Nanobody replacements against an alanine racemase C-terminal domain-containing protein

The target was an alanine racemase C-terminal domain-containing protein from Actinomycetota.

Target sequence: MSSRANPGKLRRELRFDRTIVNQNLSSLSLEFDTVKPLISAMNEPNGLLDLHGTELLLLEKVLGLRTEKPAVSLVGELVSVKQVPQGTGVSYGYLSRTSNQSNLALVALGFSDGLPRSATNLLRAGIAGQVFGGIGRIAMDQCVFDIGDAKFEVGSEVTLFGAHYSLEALAKDSGFTPLEILGRITARVTRTWVE

Starting nanobody, numbered sequentially along the chain: QVQLVESGGGLVQPGGSLRLSCAASGFTFRDFILYWVRQAPGKGPEWLSHMLLLLGKIKYTDSVKGRFTISRDNAKNTLYLQMNSLKPDDTAVYYCVARNLLNPTIQYWGQGTQVTVSS

The two are predicted to dock like this:
């Protein structure tokens, strides 16, 4: 039986780790209420454009965006797995092809959610503690990963950036800053706090 | 060439008021958290109040809340502490402190001004 949630409520989360945020705030001798407006601005359309340079730098430090332990991860849902032969074309124009017979994992996050299209073929997905490479163009609502021989249930949680692949690494690979990527994540992606 | 110079201290009777000033130069207030800190003889420093200009936040410790007010004048680059309802326990040297928002190891301290509350 598929473990997929209601099709109209696909999981799309920008997940904030409160413990890491609190540790960073303690190092700065600041309280959460002091920085809460900055985090809220990041979630508003164009909200980061209204912030001054020092406010942006503070937000980066609070969220640990330039560190090995960022407080933010992007989480999506596995919606399809399809086995394909070697050399199978993936996405528009078949600009990418599988190098082996593989399972292709389709994940419900695309450029309409804020993923940078310049990260085509550069994404790294975390699924159940394993890491897989993206393949093909990032589509409007989805992206694809070559998971080799691995098998995962539809509805499985997929992390697009987090502990396995930092936001800073994604930013470097795609030609953005970490804050530019976060500022592009759209309202369709739910913001959640964990701990 | 950063300077913080406190003034306005003195002797005052219990229940009285004083206004302390901190003239600042050599840095941009916006990038710093501005504090008033006091130290009574033989005691450790007590961080009374701070102003974070960038985010519009002002905080007070419980011992002075409602009696003391921190404020600033950007044109004069000056921080103020209005102290009302003074008690003998408020007797201390009062310091103005500026701490860099992004690097808390960068701190500047004034020389202090003495406040004595005594009948």
């Amino acid at each position: 039986m598929s473990s997929r949630a209601n099709p109209g409520k696909l999981r799309r989360e920008l997940r904030f780790d409160r413990t890491i945020v609190n540790q960073n705030l303690s190092s700065l001798s600041l309280e959460f209420d002091t920085v809460k407006p900055l985090i809220s601005a990041m979630n508003e359309p164009n909200g980061l454009l209204d912030l001054h340079g020092t406010e942006l730098l503070l937000l980066e430090k609070v969220l640990g965006l330039r560190t090995e332990k960022p407080a933010v991860s992007l989480v999506g849902e596995l919606v399809s797995v399809k086995q394909v032969p070697q050399g199978t074309g993936v996405s528009y124009g078949y600009l990418s092809r599988t190098s082996n017979q593989s399972n292709l994992a389709l994940v419900a996050l695309g450029f309409s959610d804020g993923l940078p299209r310049s990260a085509t073929n550069l994404l790294r997905a975390g699924i159940a503690g394993q890491v897989f490479g993206g393949i093909g163009r990032i589509a409007m609502d989805q992206c694809v990963f070559d998971i080799g021989d691995a098998k995962f249930e539809v509805g499985s949680e997929v992390t697009l950036f987090g502990a396995h692949y930092s936001l800073e690494a994604l930013a470097k690979d795609s030609g953005f800053t970490p804050l530019e990527i976060l500022g592009r994540i759209t309202a369709r992606v739910t913001r959640t706090w964990v701990e | 060439q950063v300077q913080l110079v406190e003034s306005g201290g003195g002797l005052v009777q219990p229940g009285g008021s004083l206004r302390l000033s901190c003239a600042a130069s050599g840095f941009t207030f916006r990038d710093f958290i501005l504090y008033w800190v006091r130290q009574a003889p033989g005691k450790g420093p007590e961080w009374l109040s701070h102003m974070l200009l960038l985010l519009g936040k002002i905080k007070y410790t419980d011992s002075v809340k409602g009696r003391f007010t921190i404020s600033r004048d950007n044109a004069k680059n000056t921080l103020y502490l209005q102290m009302n309802s003074l008690k003998p326990d408020d007797t201390a040297v009062y310091y103005c402190v500026a701490r860099n928002l992004l690097n808390p190891t960068i701190q500047y301290w004034g020389q202090g001004t003495q406040v004595t509350v005594s009948s």

All structures and binding outcomes here were predicted by computation, and none was measured experimentally.

The first candidate had glutamine in place of Asp31, a CDR1 residue that hydrogen-bonded to target Thr54. By prediction, the replacement probably left the binder holding the target less tightly. The candidate could not be placed reliably on the target. The longer, uncharged side chain may have been a poorer partner for the threonine. Asp31 stayed.

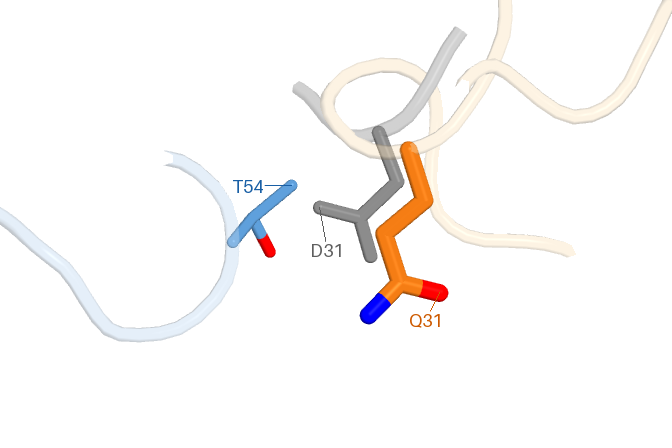
Glutamine in place of Asp31 near target Thr54, with the old side chain gray, the new one orange and the target's residues blue. The close-ups each come from a single predicted structure, whose polar contacts are dashed; some don't hold up in repeat predictions, and the text doesn't count them.

Next came glutamine in place of Arg30 in CDR1, where the arginine only grazed target His52. The predicted effect on binding was favorable, and this candidate became the baseline. Gln30 made no consistent contact with the target, so the contacts did not explain the gain.

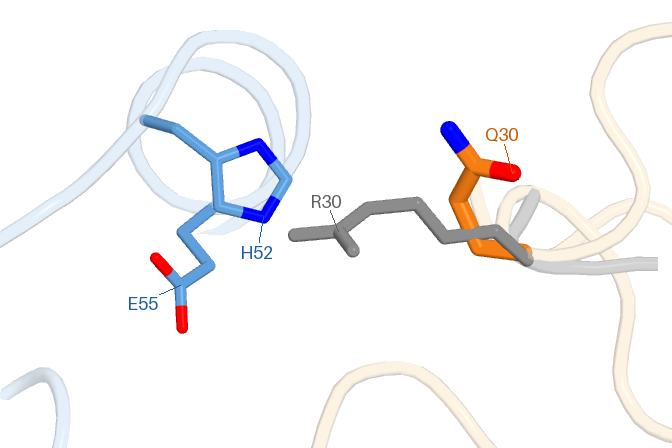
Glutamine in place of Arg30, with target His52 and Glu55.

Histidine was then put in place of Ile33, a CDR1 residue in faint contact with target Leu30. The binder bearing it was predicted to underperform the baseline by a wide margin. No dependable binding arrangement emerged. A polar ring may have fitted poorly among the binder side chains then surrounding it, and the replacement was dropped.

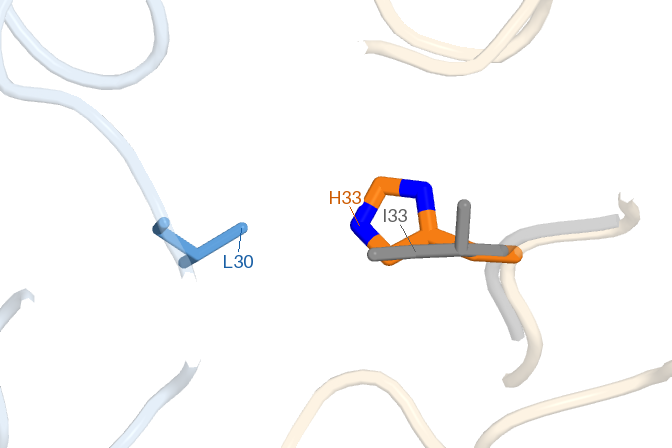
Histidine in place of Ile33, overlaid on the baseline's pose beside target Leu30.

In CDR2, histidine went in place of Lys57, which lay against target Thr34. This probably loosened binding in the modelled complex. His57 still met target Thr34, but binder Leu54 lost contact with target Thr54, and binder Leu101 with target Leu30. In this background, the cost seemed to come from disturbed packing elsewhere. The baseline kept Lys57.

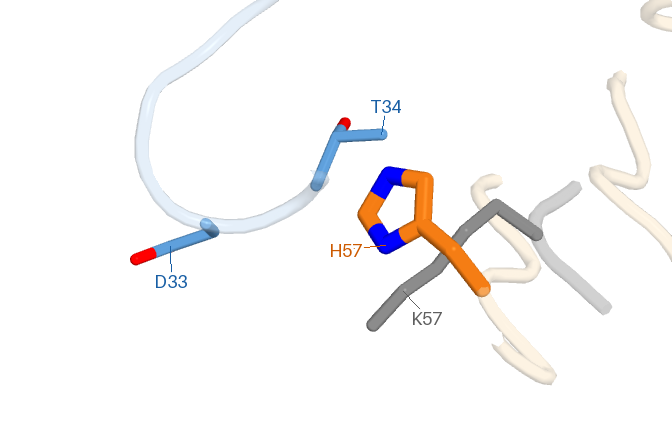
Histidine in place of Lys57, with target Asp33 and Thr34.

The following candidate carried isoleucine in place of Leu52, a CDR2 residue that just brushed target Thr34. The computed effect on binding was favorable, and Ile52 joined the baseline. It lightly touched target Leu30 as well as Thr34, while binder Leu55 shifted its packing from target Thr34 to Glu55. Isoleucine is as large and as hydrophobic as leucine but branches closer to the backbone, which may have seated the loop better.

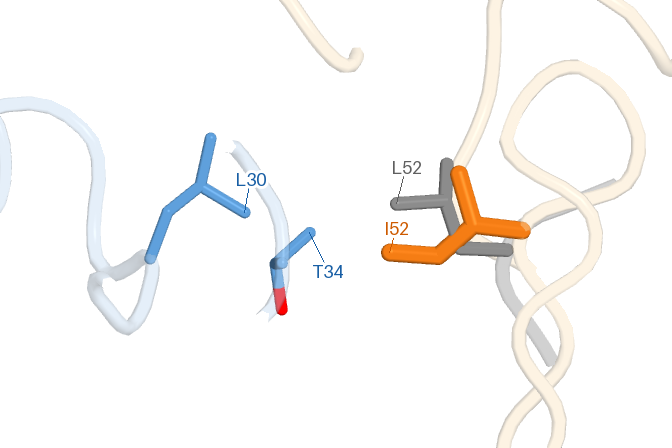
Isoleucine in place of Leu52, with target Leu30 and Thr34.

Three replacements were then made together: histidine in place of Ile33, phenylalanine in place of Leu55 and proline in place of Asn100. Ile33 had grazed target Leu30, Leu55 in CDR2 had rested on target Leu38 and Glu55, and Asn100 in CDR3 had no regular partner on the target. The binder bearing all three outperformed the baseline in the prediction and took its place.

His33 hydrogen-bonded to the backbone of target Leu28 and lay against target Ser29 and Leu30. Phe55 covered target Thr34, Leu38 and Leu58, a largely nonpolar helical surface suited to an aromatic ring. Pro100 made no lasting contact, though proline could have stiffened CDR3. Binder Arg99 now bonded to target Ser29 rather than the Leu28 backbone, and binder Leu101 left target Leu30. No single replacement could be credited. Since His33 had been harmful earlier, its value apparently depended on its companions or on binder Ile52.

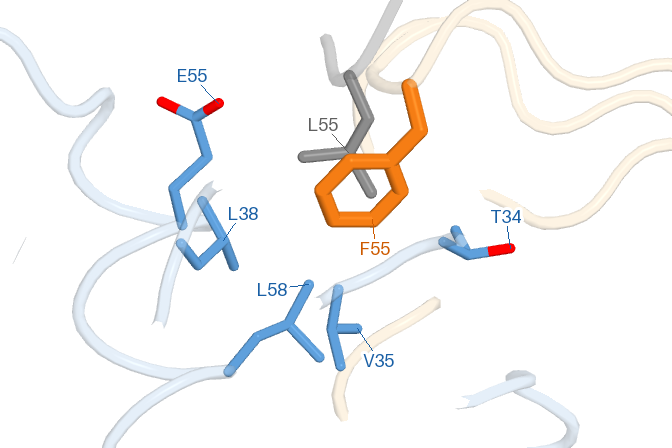
Phenylalanine in place of Leu55, with target Thr34, Val35, Leu38, Glu55 and Leu58.

Isoleucine was tried in place of Arg99, the CDR3 residue hydrogen-bonded to target Ser29. The prediction was that this probably left the binder less tightly bound. Ile99 found no stable contact with the target, presumably because a short hydrocarbon has neither arginine's reach nor its hydrogen-bond donors. Arg99 was retained.

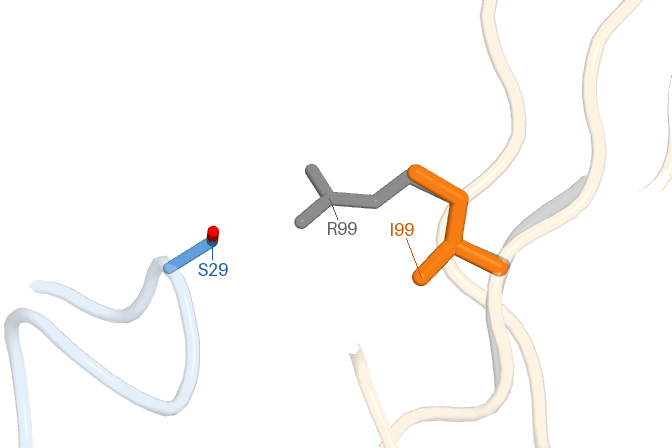
Isoleucine in place of Arg99, with target Ser29.

Another candidate had arginine in place of His33, whose ring had bonded to the backbone of target Leu28 and pressed against Ser29 and Leu30. The predicted effect on binding was strongly detrimental. Arg33 made backbone hydrogen bonds at target Leu28 and Ser29 but lacked the ring's packing. Binder Asp31 gained packing against target Thr54, and binder Leu101 against target Leu30, while binder Leu54 and Arg99 lost their holds on target Thr54 and Ser29, respectively. A second long, positive side chain near that serine may have displaced Arg99. His33 stayed.

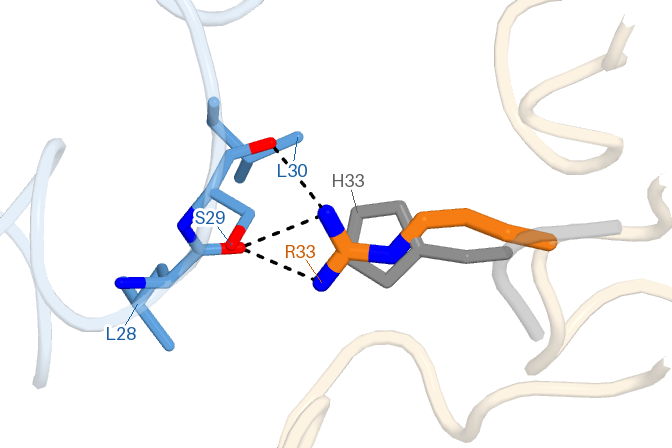
Arginine in place of His33, with target Leu28, Ser29 and Leu30.

The next candidate combined leucine in place of Asp31, lysine in place of Arg99 and isoleucine in place of Leu101. Asp31 and Arg99 had hydrogen-bonded to target Thr54 and Ser29, respectively, and Leu101 in CDR3 had leaned on target Leu58. This binder was computed to underperform the baseline greatly and was set aside. Leu31 packed against target Thr54 without a hydrogen bond, Lys99 had no consistent contact, and Ile101 still reached target Leu58. Binder Leu54 also came off target Thr54. The missing hydrogen bonds were a plausible cause, though the replacements could not be judged separately.

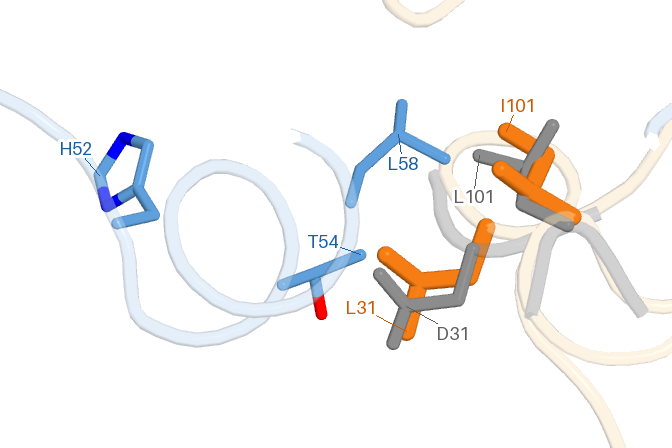
Isoleucine in place of Leu101 and leucine in place of Asp31, with target His52, Thr54 and Leu58.

Valine then went in place of His33, which had engaged the target from Leu28 to Leu30. Modelled binding probably became less tight. Val33 made no persistent contact, and binder Arg99 lost its bond to target Ser29. A new hydrogen bond from binder Lys57 to target Thr34 did not compensate, nor did added packing of binder Asp31 on target Thr54 and binder Leu101 on target Leu30. Taken with the arginine result, this suggested that in this background histidine was useful for both packing and hydrogen bonding. It was kept.

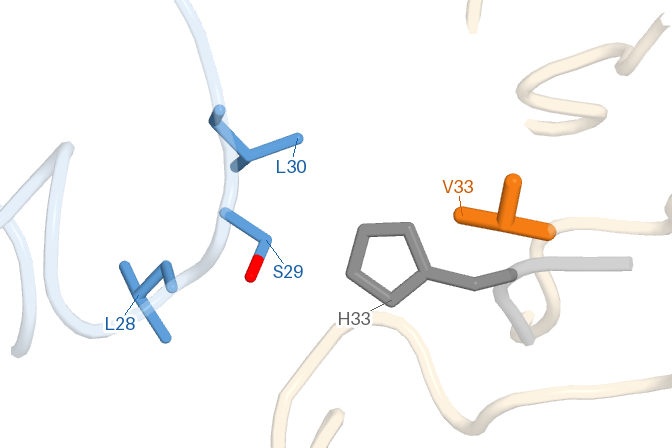
Valine in place of His33, with target Leu28, Ser29 and Leu30.

Tyrosine in place of Asp31, tryptophan in place of Ile52 and glycine in place of Leu101 were tried together. The aspartate had bonded to target Thr54, the isoleucine had skimmed target Leu30 and Thr34, and the leucine had rested on target Leu58. Their predicted effect on binding was severely detrimental, and none was carried forward. The complex was too uncertain for contacts to be read. The large rings may have crowded the interface, or glycine may have cost CDR3 both packing and rigidity.

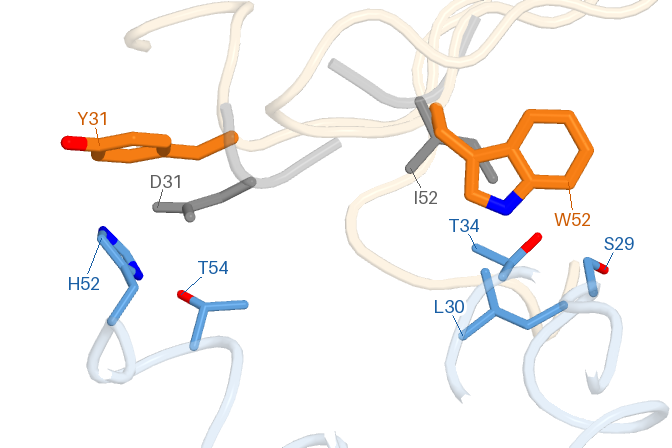
Tyrosine in place of Asp31 and tryptophan in place of Ile52, overlaid on the baseline's pose with target Ser29, Leu30, Thr34, His52 and Thr54.

A single replacement followed, alanine in place of Leu101, which sat against target Leu58. The binder bearing it was predicted to fall far short of the baseline. It had no reliable position on the target. The result suggested that leucine's hydrophobic bulk mattered here, since a methyl group would hardly reach the target's helix. Leu101 remained.

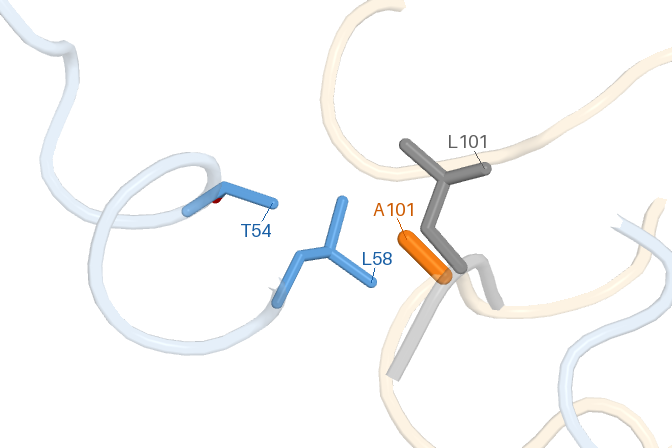
Alanine in place of Leu101, overlaid on the baseline's pose with target Thr54 and Leu58.

The next set was glutamate in place of Leu54 and tyrosine in place of Phe55, both in CDR2, with threonine in place of Pro104 in CDR3. Leu54 had contacted target Thr54 and Glu55, Phe55 had covered target Thr34, Leu38 and Leu58, and Pro104 had lain on target Leu28. As computed, these probably left the binder holding the target far less tightly, and they were discarded. No trustworthy placement was found. Possible causes were repulsion from target Glu55, a hydroxyl forced against nonpolar residues and loss of the proline's packing, but these could not be told apart.

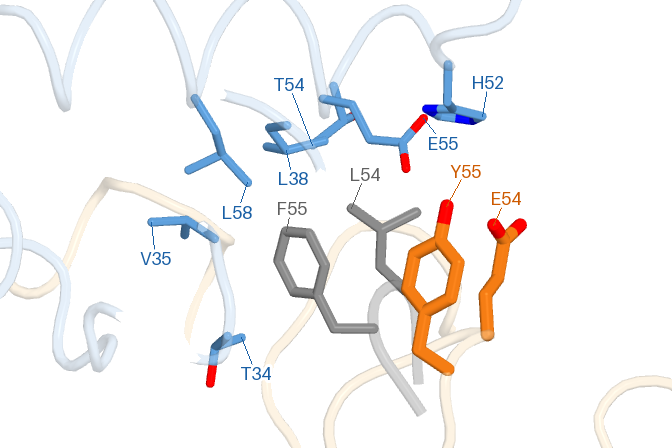
Tyrosine in place of Phe55 and glutamate in place of Leu54, overlaid on the baseline's pose with target Thr34, Val35, Leu38, His52, Thr54, Glu55 and Leu58.

Histidine in place of Lys57 was tried again on the current baseline, where the lysine still lay against target Thr34. The predicted effect on binding was favorable this time, and the candidate became the baseline. His57 kept the contact with target Thr34, and binder Phe55 extended onto target Val35 and Pro37, although the salt bridge from binder Lys59 to target Glu31 was lost. The wider hydrophobic contact probably outweighed that loss. The earlier attempt had leucine at binder position 55, among other differences, which might explain the opposite outcomes.

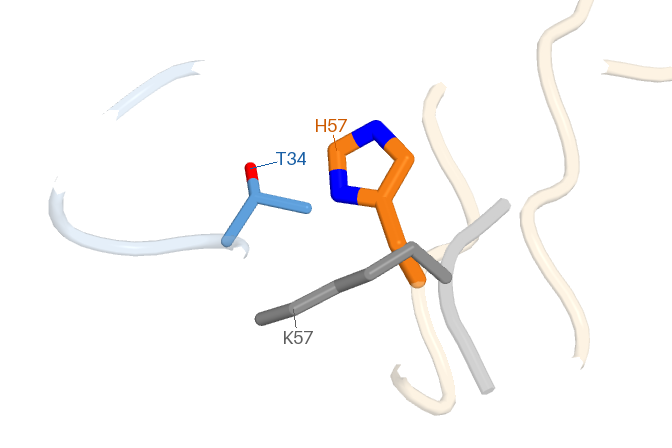
Histidine in place of Lys57, with target Thr34.

Another candidate carried tyrosine in place of Leu54, glutamine in place of His57 and tyrosine in place of Arg99. The leucine had packed against target Thr54 and Glu55, the histidine had touched target Thr34, and the arginine had bonded to target Ser29. This binder was predicted to underperform the baseline by a large margin and was not kept. Its placement was too uncertain to explain the drop. Losing Arg99 may have contributed, as the other candidates lacking it had also fared worse.

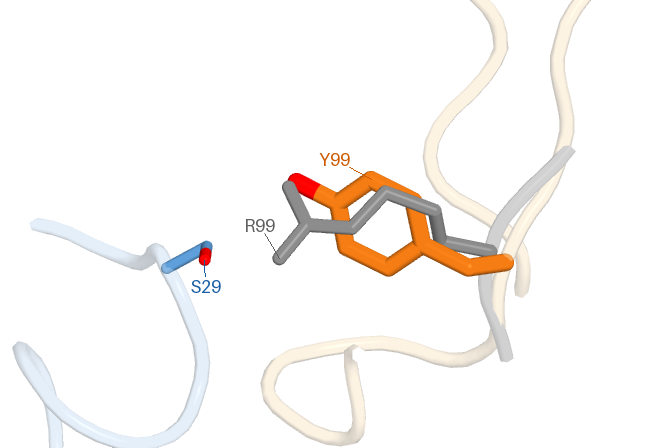
Tyrosine in place of Arg99, overlaid on the baseline's pose beside target Ser29.

Threonine was put in place of Ile52, which lightly touched target Leu30 and Thr34. By prediction, this probably left the binder much less tightly bound, and Ile52 stayed. No credible complex was obtained. Threonine branches like isoleucine but is smaller and polar, so the position likely needed hydrophobic bulk, perhaps to support CDR2 more than to touch the target.

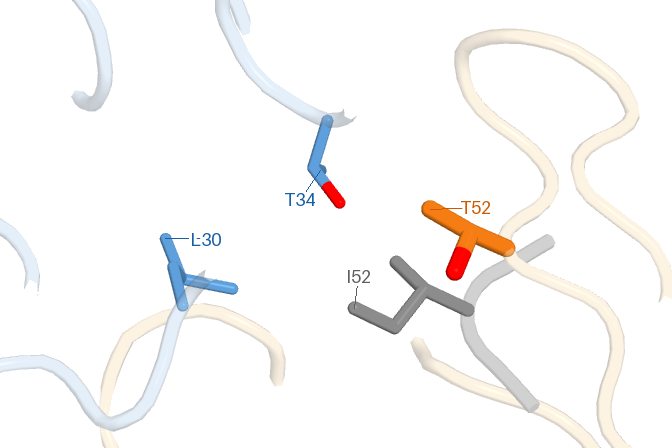
Threonine in place of Ile52, with target Leu30 and Thr34.

The best design overall carried Gln30, His33, Ile52, Phe55, His57 and Pro100. It was predicted to bind far better than the starting nanobody, and its interface was modelled with confidence.

Final sequence: QVQLVESGGGLVQPGGSLRLSCAASGFTFQDFHLYWVRQAPGKGPEWLSHMILLFGHIKYTDSVKGRFTISRDNAKNTLYLQMNSLKPDDTAVYYCVARPLLNPTIQYWGQGTQVTVSS

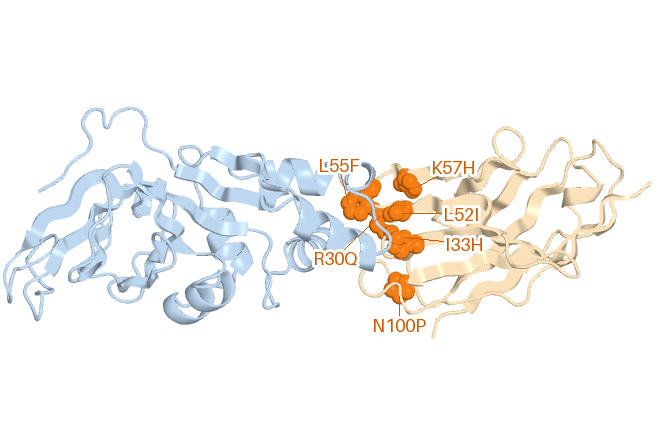
The whole final complex, with the target pale blue, the binder pale orange and the side chains that differ from the start as orange spheres.

Taken together, the predictions favored a binder that laid hydrophobic side chains over the target's helices. An aromatic ring at binder position 55 covered target Thr34, Val35, Pro37, Leu38 and Leu58. Binder Leu54 met target Thr54 and Glu55, binder Leu101 met target Leu58, and binder Pro104 met target Leu28. Binder Leu102, never varied, lay across target Thr54, Leu57, Leu58 and Lys61. Around this packing, the predictions favored hydrogen bonds from binder Asp31 to target Thr54, from binder His33 to the backbone of target Leu28, and from binder Arg99 to target Ser29.

Within the binder, they also preferred glutamine to arginine at 30 and isoleucine at 52, despite little direct contact, and they supported histidine at 33 and 57 only alongside Ile52, Phe55 and Pro100. They argued against trimming Leu101, making position 52 polar, exchanging His33 for arginine or valine, and giving up Asp31 or Arg99.